The target was Late endosomal/lysosomal adaptor and MAPK and MTOR activator 5, from Pezizales.

Target sequence: MDPSAITRFLDGVMASPSVSGAILINAQDGLCLGATGKAREDDAPQLLVASRKACDQDGVGCVQIRGGKVSLQLGEKVLVGVFKDV

Starting nanobody (VHH), numbered sequentially along the chain: QVQLVESGGGLVQAGGSLRLSCAASGYDFTILTAGWFRQAPGKEREGVAAMLVEYDFTLYADSVKGRFTISRDKGKNTVYLQMDSLKPEDTATYYCAADVRDPGGRESQHWGQGTQVTVSS

Computed backbone of the complex, before any changes:
Amino acid sequence: MDPSAITRFLDGVMASPSVSGAILINAQDGLCLGATGKAREDDAPQLLVASRKACDQDGVGCVQIRGGKVSLQLGEKVLVGVFKDV
Amino acid sequence: QVQLVESGGGLVQAGGSLRLSCAASGYDFTILTAGWFRQAPGKEREGVAAMLVEYDFTLYADSVKGRFTISRDKGKNTVYLQMDSLKPEDTATYYCAADVRDPGGRESQHWGQGTQVTVSS
Repeated sequence: MDPSAITRFLDGVMASPSVSGAILINAQDGLCLGATGKAREDDAPQLLVASRKACDQDGVGCVQIRGGKVSLQLGEKVLVGVFKDV
Repeated sequence: QVQLVESGGGLVQAGGSLRLSCAASGYDFTILTAGWFRQAPGKEREGVAAMLVEYDFTLYADSVKGRFTISRDKGKNTVYLQMDSLKPEDTATYYCAADVRDPGGRESQHWGQGTQVTVSS
């Protein structure tokens, strides 16, 4: 995936009032493919590890990092984390 | 030069369904991402649904999860938004957007003109 397309995908995720950050992670090697807002590239390892226990059979989960909630959606090839302000 | 054209909007009663289509046309291109956005009068445009084509991955705004489904027909270069259990709050102009790559490897983002969805109570 080209960096421009990833950036535009994440910007689309950020176009929601409740979203304060988004991160896309390669689920196979844990490499951060992109991060915006309050998400940091170095959040990727922790989120991937957490997703293995926090996500259900449909790949959906929620975790807390740095005092905030992150909604997770784990696919076969990628993991998306969505940071939300409450 | 890729063009996106939305269709399928209209007036529907609350609880009803609509299927929006986004037809992508042009010469020899690959869709990398696709998404649906909406904007109601007096409000900021918001993301509704998105797709990463290479990864077969879809994501939805919380307000539409379980009611809307984004999908794609590879053979027609068409992206769909199935909208079920519609609410008056879903009333907006709906736009599709896509990132595409040409055979030379250049990427470009394209937007459709928008299609109106009005949900009456």

All structures and outcomes here were computed, and none was measured in an experiment.

## Round 1: Thr58 and Gln109

With valine in place of Thr58 in CDR2 and tyrosine in place of Gln109 in CDR3, the binder's predicted engagement of the target intensified. Position 58 kept its hydrogen bond to target Gln73, which used the binder's backbone and needed no threonine hydroxyl. Tyr109 lay against target Arg8 as glutamine had, perhaps offering it a broader face. Binder Arg101 gained a salt bridge to target Asp2, while binder Glu107 traded its salt bridge with target Arg8 for a hydrogen bond to target Ser4. Neither mutation could be credited alone, and both passed into the new parent.

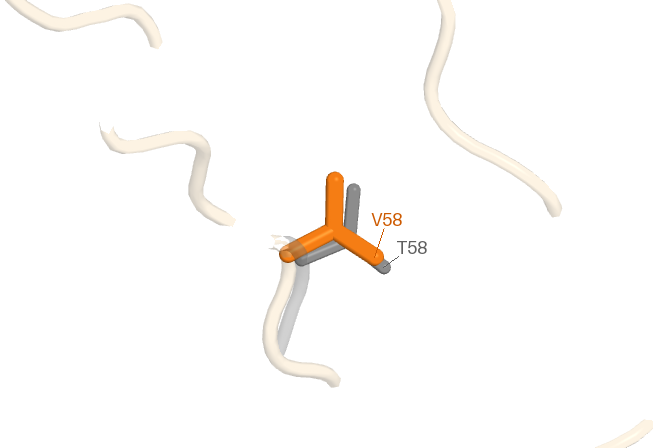
Valine in place of Thr58, with no target residue near enough to draw; close-ups show old side chains in gray, new ones in orange and target residues in blue. The close-ups each come from a single predicted structure, whose polar contacts are dashed; the text goes by what most predictions agree on, which may be fewer bonds.

## Round 2: Asp56 and Tyr109

Once it carried glycine in place of Asp56 and threonine in place of Tyr109, the binder was predicted to bind far more loosely. Asp56, in CDR2, had made no lasting contact, whereas Tyr109 had rested on target Arg8. The variant could not be placed reliably on the target. A more flexible loop, the missing ring or both may have been responsible, and the parent was kept.

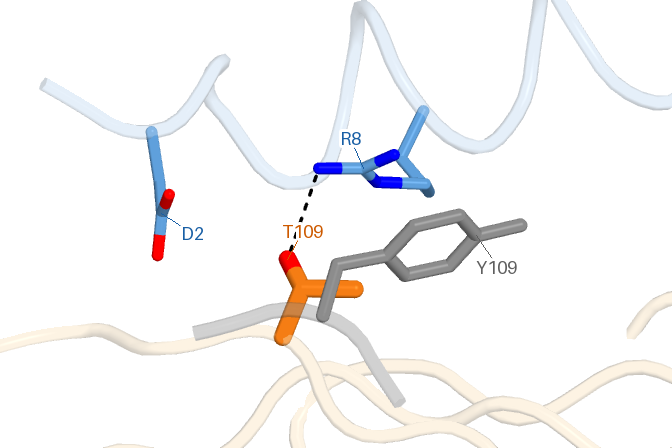
Threonine in place of Tyr109, with target Asp2 and Arg8.

## Round 3: Leu52

What phenylalanine in place of Leu52 produced was much weaker predicted binding. This CDR2 leucine had sat against target Phe9 and Leu24, and the ring reached target Ile6 as well. Nearby contacts shifted, with binder Tyr55 leaving target Lys77 and binder Phe57 leaving target Gly75. The larger side chain probably displaced its neighbours, despite suiting the hydrophobic surface chemically. Leucine stayed.

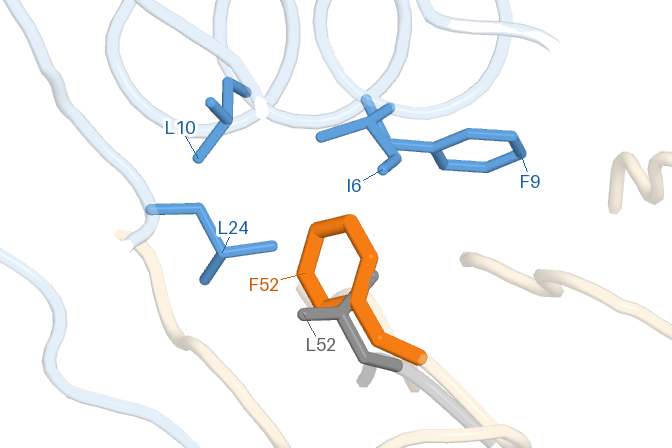
Phenylalanine in place of Leu52, with target Ile6, Phe9, Leu10 and Leu24.

## Round 4: Leu52 and Tyr55

What threonine in place of Leu52 and tryptophan in place of Tyr55 did to modelled binding was reduce it sharply. In the parent, Leu52 had covered target Phe9 and Leu24, and its CDR2 neighbour Tyr55 had met target Met1, Lys77 and Val78. No dependable binding geometry emerged for the variant. Either the smaller, more polar threonine or the bulky tryptophan could have spoiled the fit, and both were dropped.

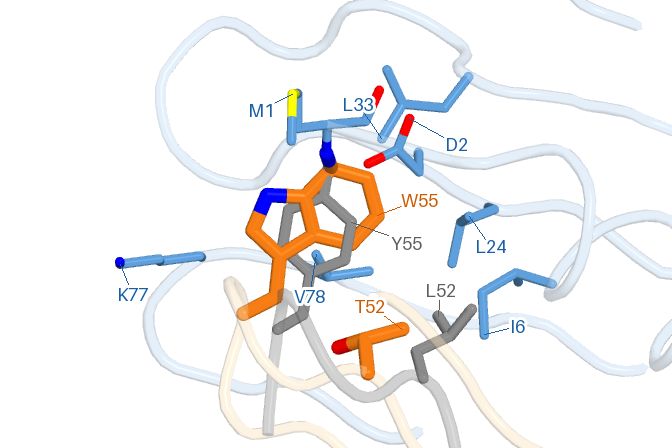
Threonine in place of Leu52 and tryptophan in place of Tyr55, with target residues including Met1, Leu24, Lys77 and Val78.

## Round 5: Glu54 and Tyr55

After receiving asparagine in place of Glu54 and phenylalanine in place of Tyr55, the binder was expected to hold the target about as tightly as the parent did. Either residue at 54 only grazed target Met1 and Lys77, and Phe55 preserved the packing on target Met1, Lys77 and Val78. Binder Glu107 lost its hydrogen bond to target Ser4 at no evident cost. The parent remained.

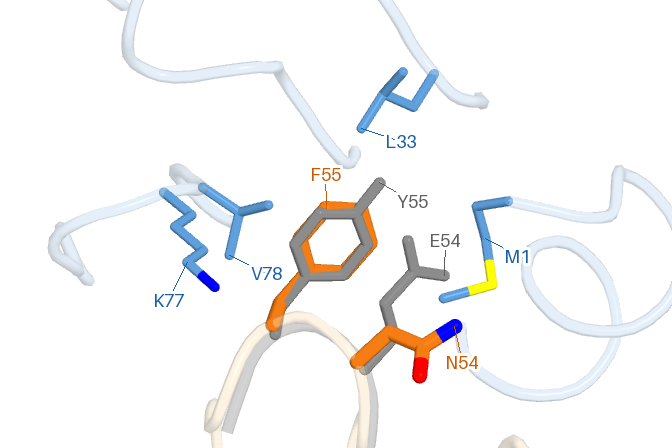
Asparagine in place of Glu54 and phenylalanine in place of Tyr55, with target Met1, Leu33, Lys77 and Val78.

## Round 6: Leu52

The variant with aspartate in place of Leu52 performed far worse than the parent in the prediction. Where leucine had nestled against target Phe9 and Leu24, aspartate gave no credible complex and was discarded. Burying a charge against nonpolar side chains is costly, which likely contributed.

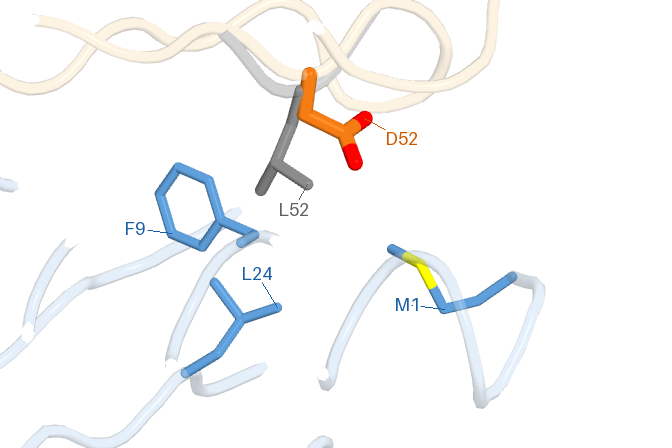
Aspartate in place of Leu52, overlaid on the parent's pose, with target Met1, Phe9 and Leu24.

## Round 7: Tyr55

With phenylalanine in place of Tyr55 as the only mutation, computed engagement of the target persisted essentially unchanged. Both rings touched target Met1, Lys77 and Val78, suggesting that the tyrosine hydroxyl added little. The mutation was not carried forward.

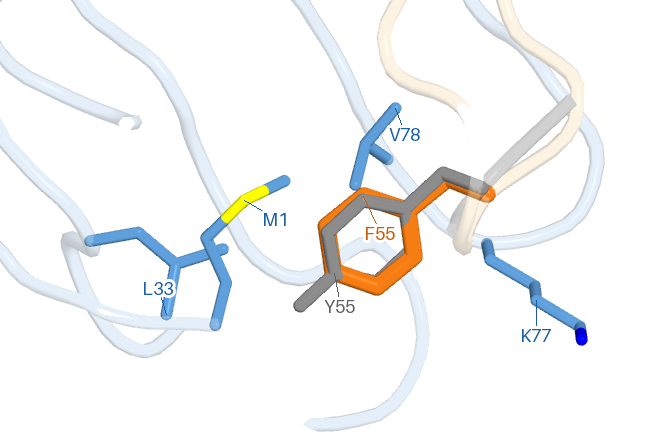
Phenylalanine in place of Tyr55, with target Met1, Leu33, Lys77 and Val78.

## Round 8: Asp99

Once arginine stood in place of Asp99, the binder was predicted to bind much more loosely. This CDR3 aspartate had touched target Ala5 and formed a salt bridge with target Arg8. The variant found no convincing position on the target, plausibly because a long, positive side chain now faced another arginine. Aspartate was retained.

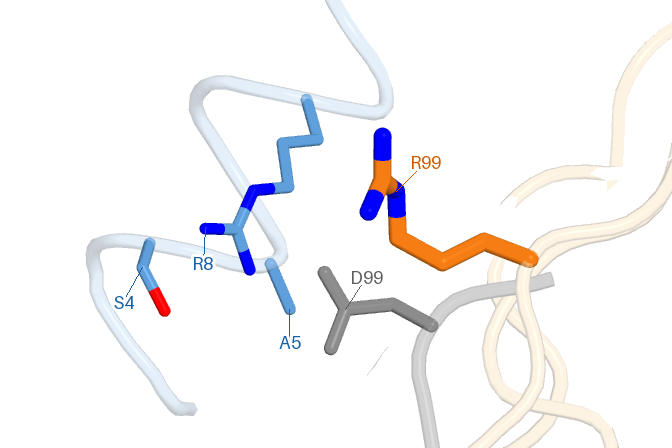
Arginine in place of Asp99, with target Ser4, Ala5 and Arg8.

## Round 9: Ser108

What glutamine in place of Ser108 produced was practically unaltered predicted binding. Neither side chain at this CDR3 position made a persistent contact with the target, so there was apparently little to gain or lose. The parent stood.

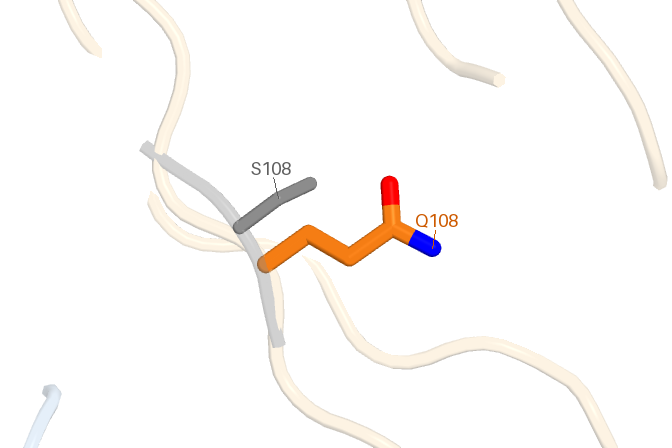
Glutamine in place of Ser108, with no target residue close enough to show.

## Round 10: Leu59

What methionine in place of Leu59 did to computed binding was essentially nothing. The CDR2 leucine had contacted target Phe9 and Gln73, whereas methionine contacted target Val13, Gln73 and Val80. Among other shifts, binder Arg101 lost its salt bridge to target Asp2, and binder Glu107 gained a hydrogen bond to that residue's backbone. Gains and losses may have cancelled, and the parent was kept.

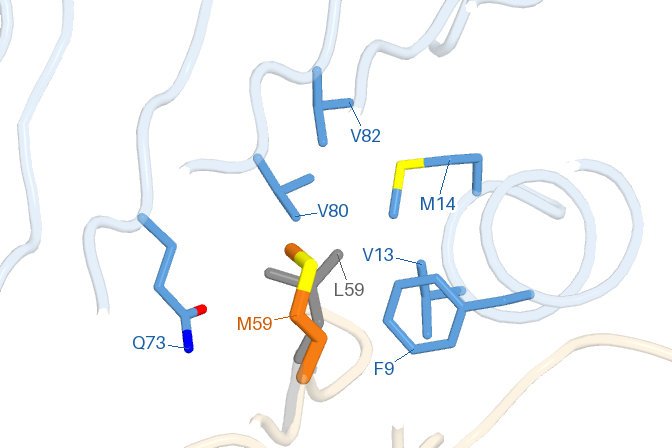
Methionine in place of Leu59, with target Phe9, Val13, Met14, Gln73, Val80 and Val82.

## Round 11: Asp99

After taking glutamate in place of Asp99, the binder held the target about as tightly as the parent in the prediction. Glutamate kept the contact with target Ala5 and the salt bridge to target Arg8, adding packing on that arginine and a hydrogen bond to target Ser4. Either length of acidic side chain seemed to serve, and aspartate stayed.

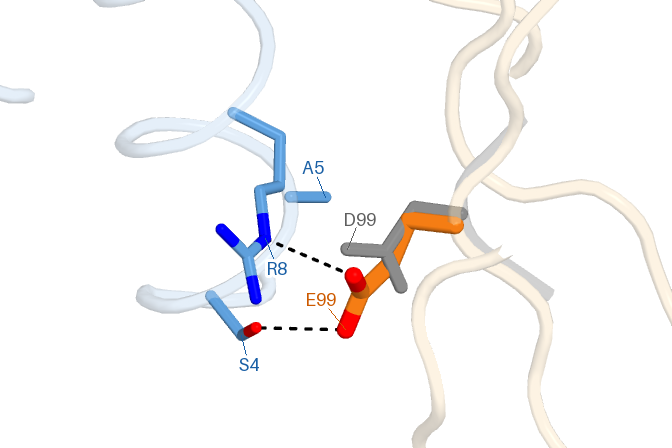
Glutamate in place of Asp99, with target Ser4, Ala5 and Arg8.

## Round 12: Leu59

Against the target, the variant with phenylalanine in place of Leu59 was predicted to perform better than the parent. The ring kept leucine's contacts with target Phe9 and Gln73 and extended to target Val13, Val80 and Val82. It appeared to span a largely hydrophobic patch that leucine and methionine had each covered only partly. This variant became the parent.

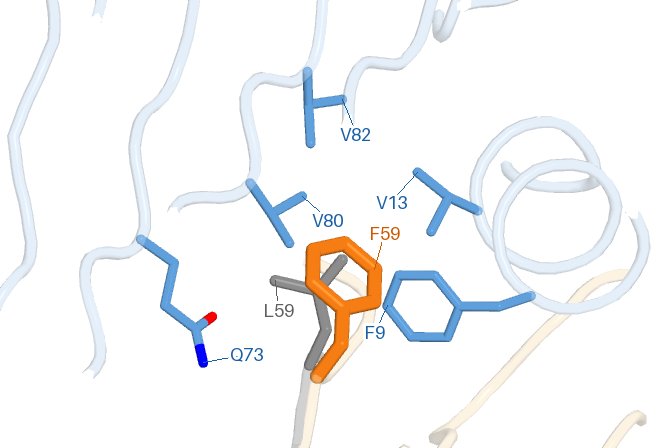
Phenylalanine in place of Leu59, with target Phe9, Val13, Gln73, Val80 and Val82.

## Round 13: Leu52

With aspartate in place of Leu52, now alongside Phe59, the binder's modelled engagement of the target waned steeply. Leucine had been lying against target Met1, Phe9 and Leu24, and the variant again had no trustworthy placement. The wider packing at 59 evidently could not offset a charge on this nonpolar surface, so the parent remained.

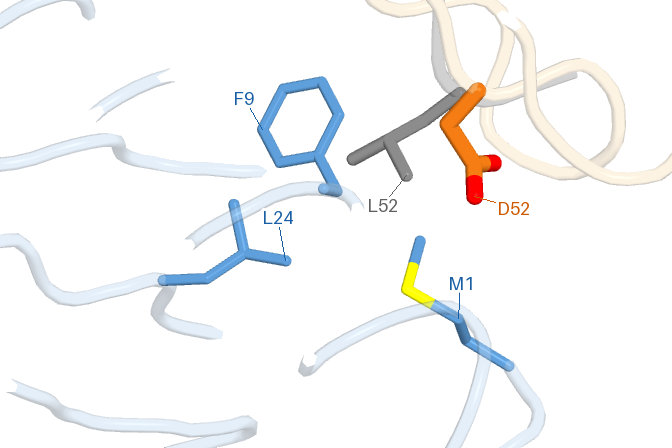
Aspartate in place of Leu52, with target Met1, Phe9 and Leu24.

## Round 14: Tyr55

Once it had serine in place of Tyr55, the binder was predicted to bind more tightly. Serine stayed against target Lys77 and Val78 but gave up target Met1 and Leu33. Meanwhile Thr33, in the binder's CDR1, gained a hydrogen bond to the backbone of target Ala5 and packing on target Arg8 and Phe9. Binder Phe59 lost target Val80, and binder Asp99 lost its packing on target Ala5 and its salt bridge to target Arg8.

Removing the ring may have let the binder settle more favorably against the helix bearing target Ala5 and Phe9, outweighing those losses. Ser55 was carried forward.

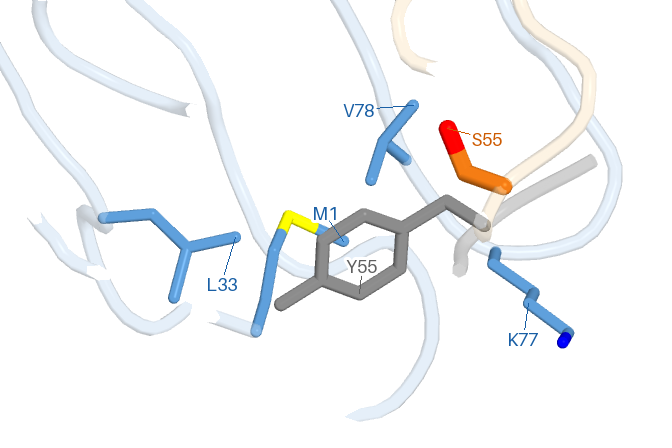
Serine in place of Tyr55, with target Met1, Leu33, Lys77 and Val78.

## Round 15: Leu52

What alanine in place of Leu52 produced was far weaker computed binding. Leucine had reached target Met1, Ala5, Phe9 and Leu24, of which alanine touched only Met1. Binder Thr33 also lost its hydrogen bond to target Ala5 and its contact with target Arg8. A methyl group was presumably too small to fill the space, and the mutation was dropped.

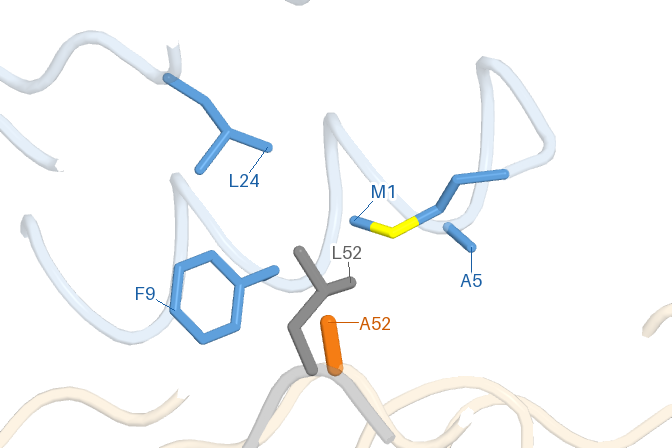
Alanine in place of Leu52, with target Met1, Ala5, Phe9 and Leu24.

## Round 16: Phe59 and Tyr109

What leucine in place of Phe59 and arginine in place of Tyr109 did to predicted binding was reduce it greatly. Leu59 still met target Phe9, Val13 and Val82, and exchanged target Ser16 for Gln73 and Val80. Arg109 merely brushed target Arg8 and Gly12, where tyrosine had packed against the arginine, and binder Phe37 came away from target Gly12 and Ala15. Charge repulsion and the loss of either ring were possible causes that this round could not separate. Neither mutation was kept.

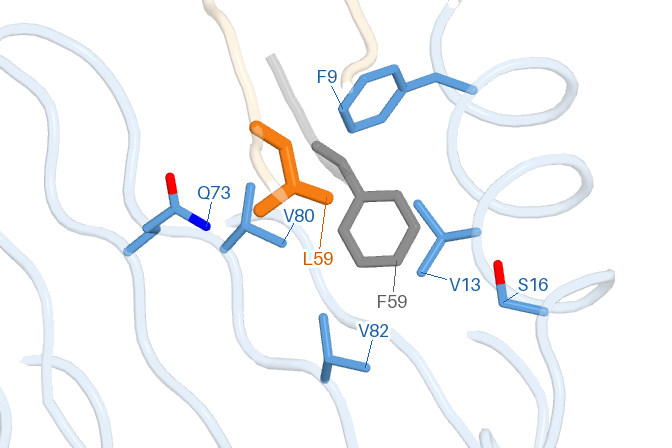
Leucine in place of Phe59, with target Phe9, Val13, Ser16, Gln73, Val80 and Val82.

## Round 17: Tyr109

After receiving serine in place of Tyr109, the binder was expected to hold the target far more loosely than the parent did. Packing on target Arg8 gave way to a hydrogen bond, and binder Asp99 regained its salt bridge to that arginine. However, binder Thr33 lost its contact with target Arg8 and its hydrogen bond to target Ala5. The new polar contacts seemed a poor substitute for the ring's broad face, and tyrosine stayed.

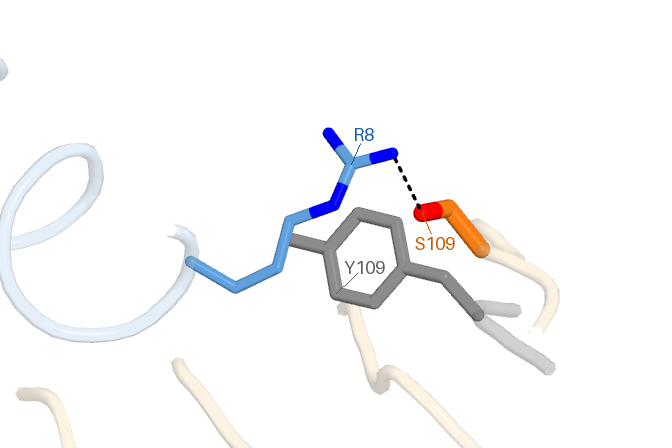
Serine in place of Tyr109, with target Arg8.

## Round 18: Leu52

The variant with phenylalanine in place of Leu52, this time alongside Ser55 and Phe59, was computed to perform far worse than the parent. The ring retained target Met1, Phe9 and Leu24 but not Ala5. As with alanine, binder Thr33 lost its hydrogen bond to target Ala5 and its packing on target Arg8, and binder Ser55 left target Lys77. Too much bulk appeared to disturb the same arrangement as too little, and the parent stood.

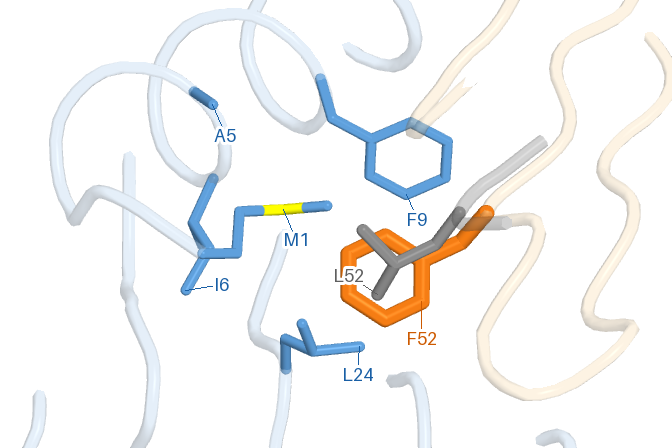
Phenylalanine in place of Leu52, with target Met1, Ala5, Ile6, Phe9 and Leu24.

## Round 19: Val58 and Phe59

With proline in place of Val58 and tyrosine in place of Phe59, predicted engagement of the target intensified. Pro58 preserved the backbone hydrogen bond to target Gln73. Tyr59 stayed on target Phe9, Val13 and Val82 but no longer touched target Ser16, which gained a hydrogen bond with the backbone of binder Gly47. Binder Ser55 lost target Lys77. Proline may have stiffened the backbone, or tyrosine may have seated the ring differently, but neither was tested alone. Both were kept.

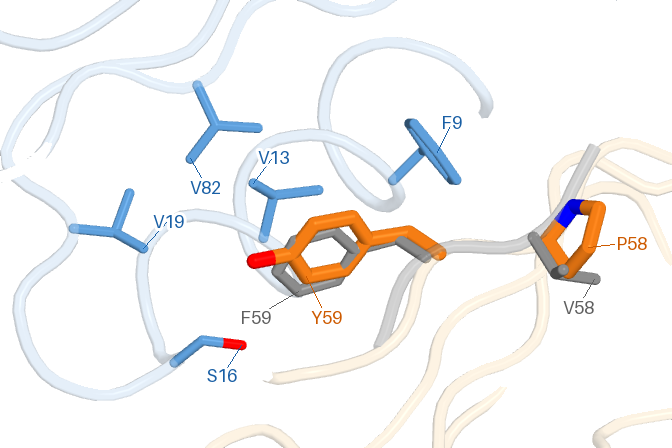
Proline in place of Val58 and tyrosine in place of Phe59, with target Phe9, Val13, Ser16, Val19 and Val82.

## The final design

The round 19 variant was the best overall, with far better predicted binding than the starting nanobody. It carried serine in place of Tyr55, proline in place of Thr58, tyrosine in place of Leu59 and tyrosine in place of Gln109.

Final sequence: QVQLVESGGGLVQAGGSLRLSCAASGYDFTILTAGWFRQAPGKEREGVAAMLVESDFPYYADSVKGRFTISRDKGKNTVYLQMDSLKPEDTATYYCAADVRDPGGRESYHWGQGTQVTVSS

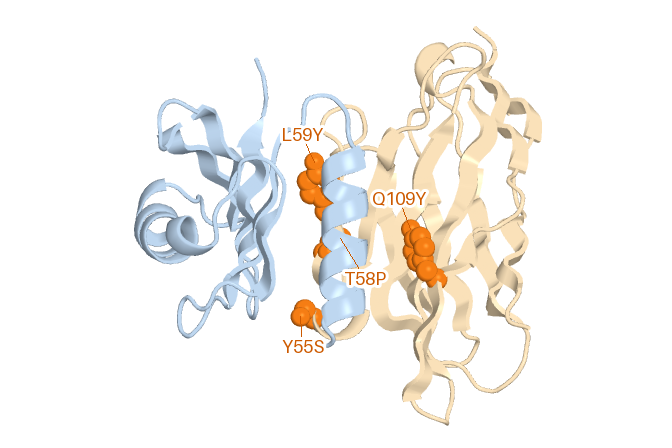
The whole final complex, with the target in pale blue, the binder in pale orange and side chains that differ from the start as orange spheres.

## What the predictions favored

The predictions favored well-fitted hydrophobic packing around target Phe9. Binder position 52 was especially demanding, with leucine far ahead of alanine, phenylalanine and aspartate. Binder position 59 did best with an aromatic ring across target Phe9, Val13 and Val82. At binder position 55, serine was preferred to tyrosine, which phenylalanine had only matched. Binder position 58 bonded to target Gln73 through its backbone, whether it held threonine, valine or proline.

Around target Arg8, the favored binder residues were tyrosine at 109 and an acidic side chain at 99, although a salt bridge from 99 was not essential. The final interface also drew on binder residues that were never varied: Thr33 on the helix bearing target Ala5, Phe57 on target Phe9 and the nearby strands, and Arg101 paired with target Asp2. In the framework, Phe37 and Gly47 met target Ala15, and Asp62 paired with target Lys84.

The changes to avoid, by these predictions, were a charge or a marked change of size at binder position 52, arginine at 99, and removal of the aromatic ring at 109.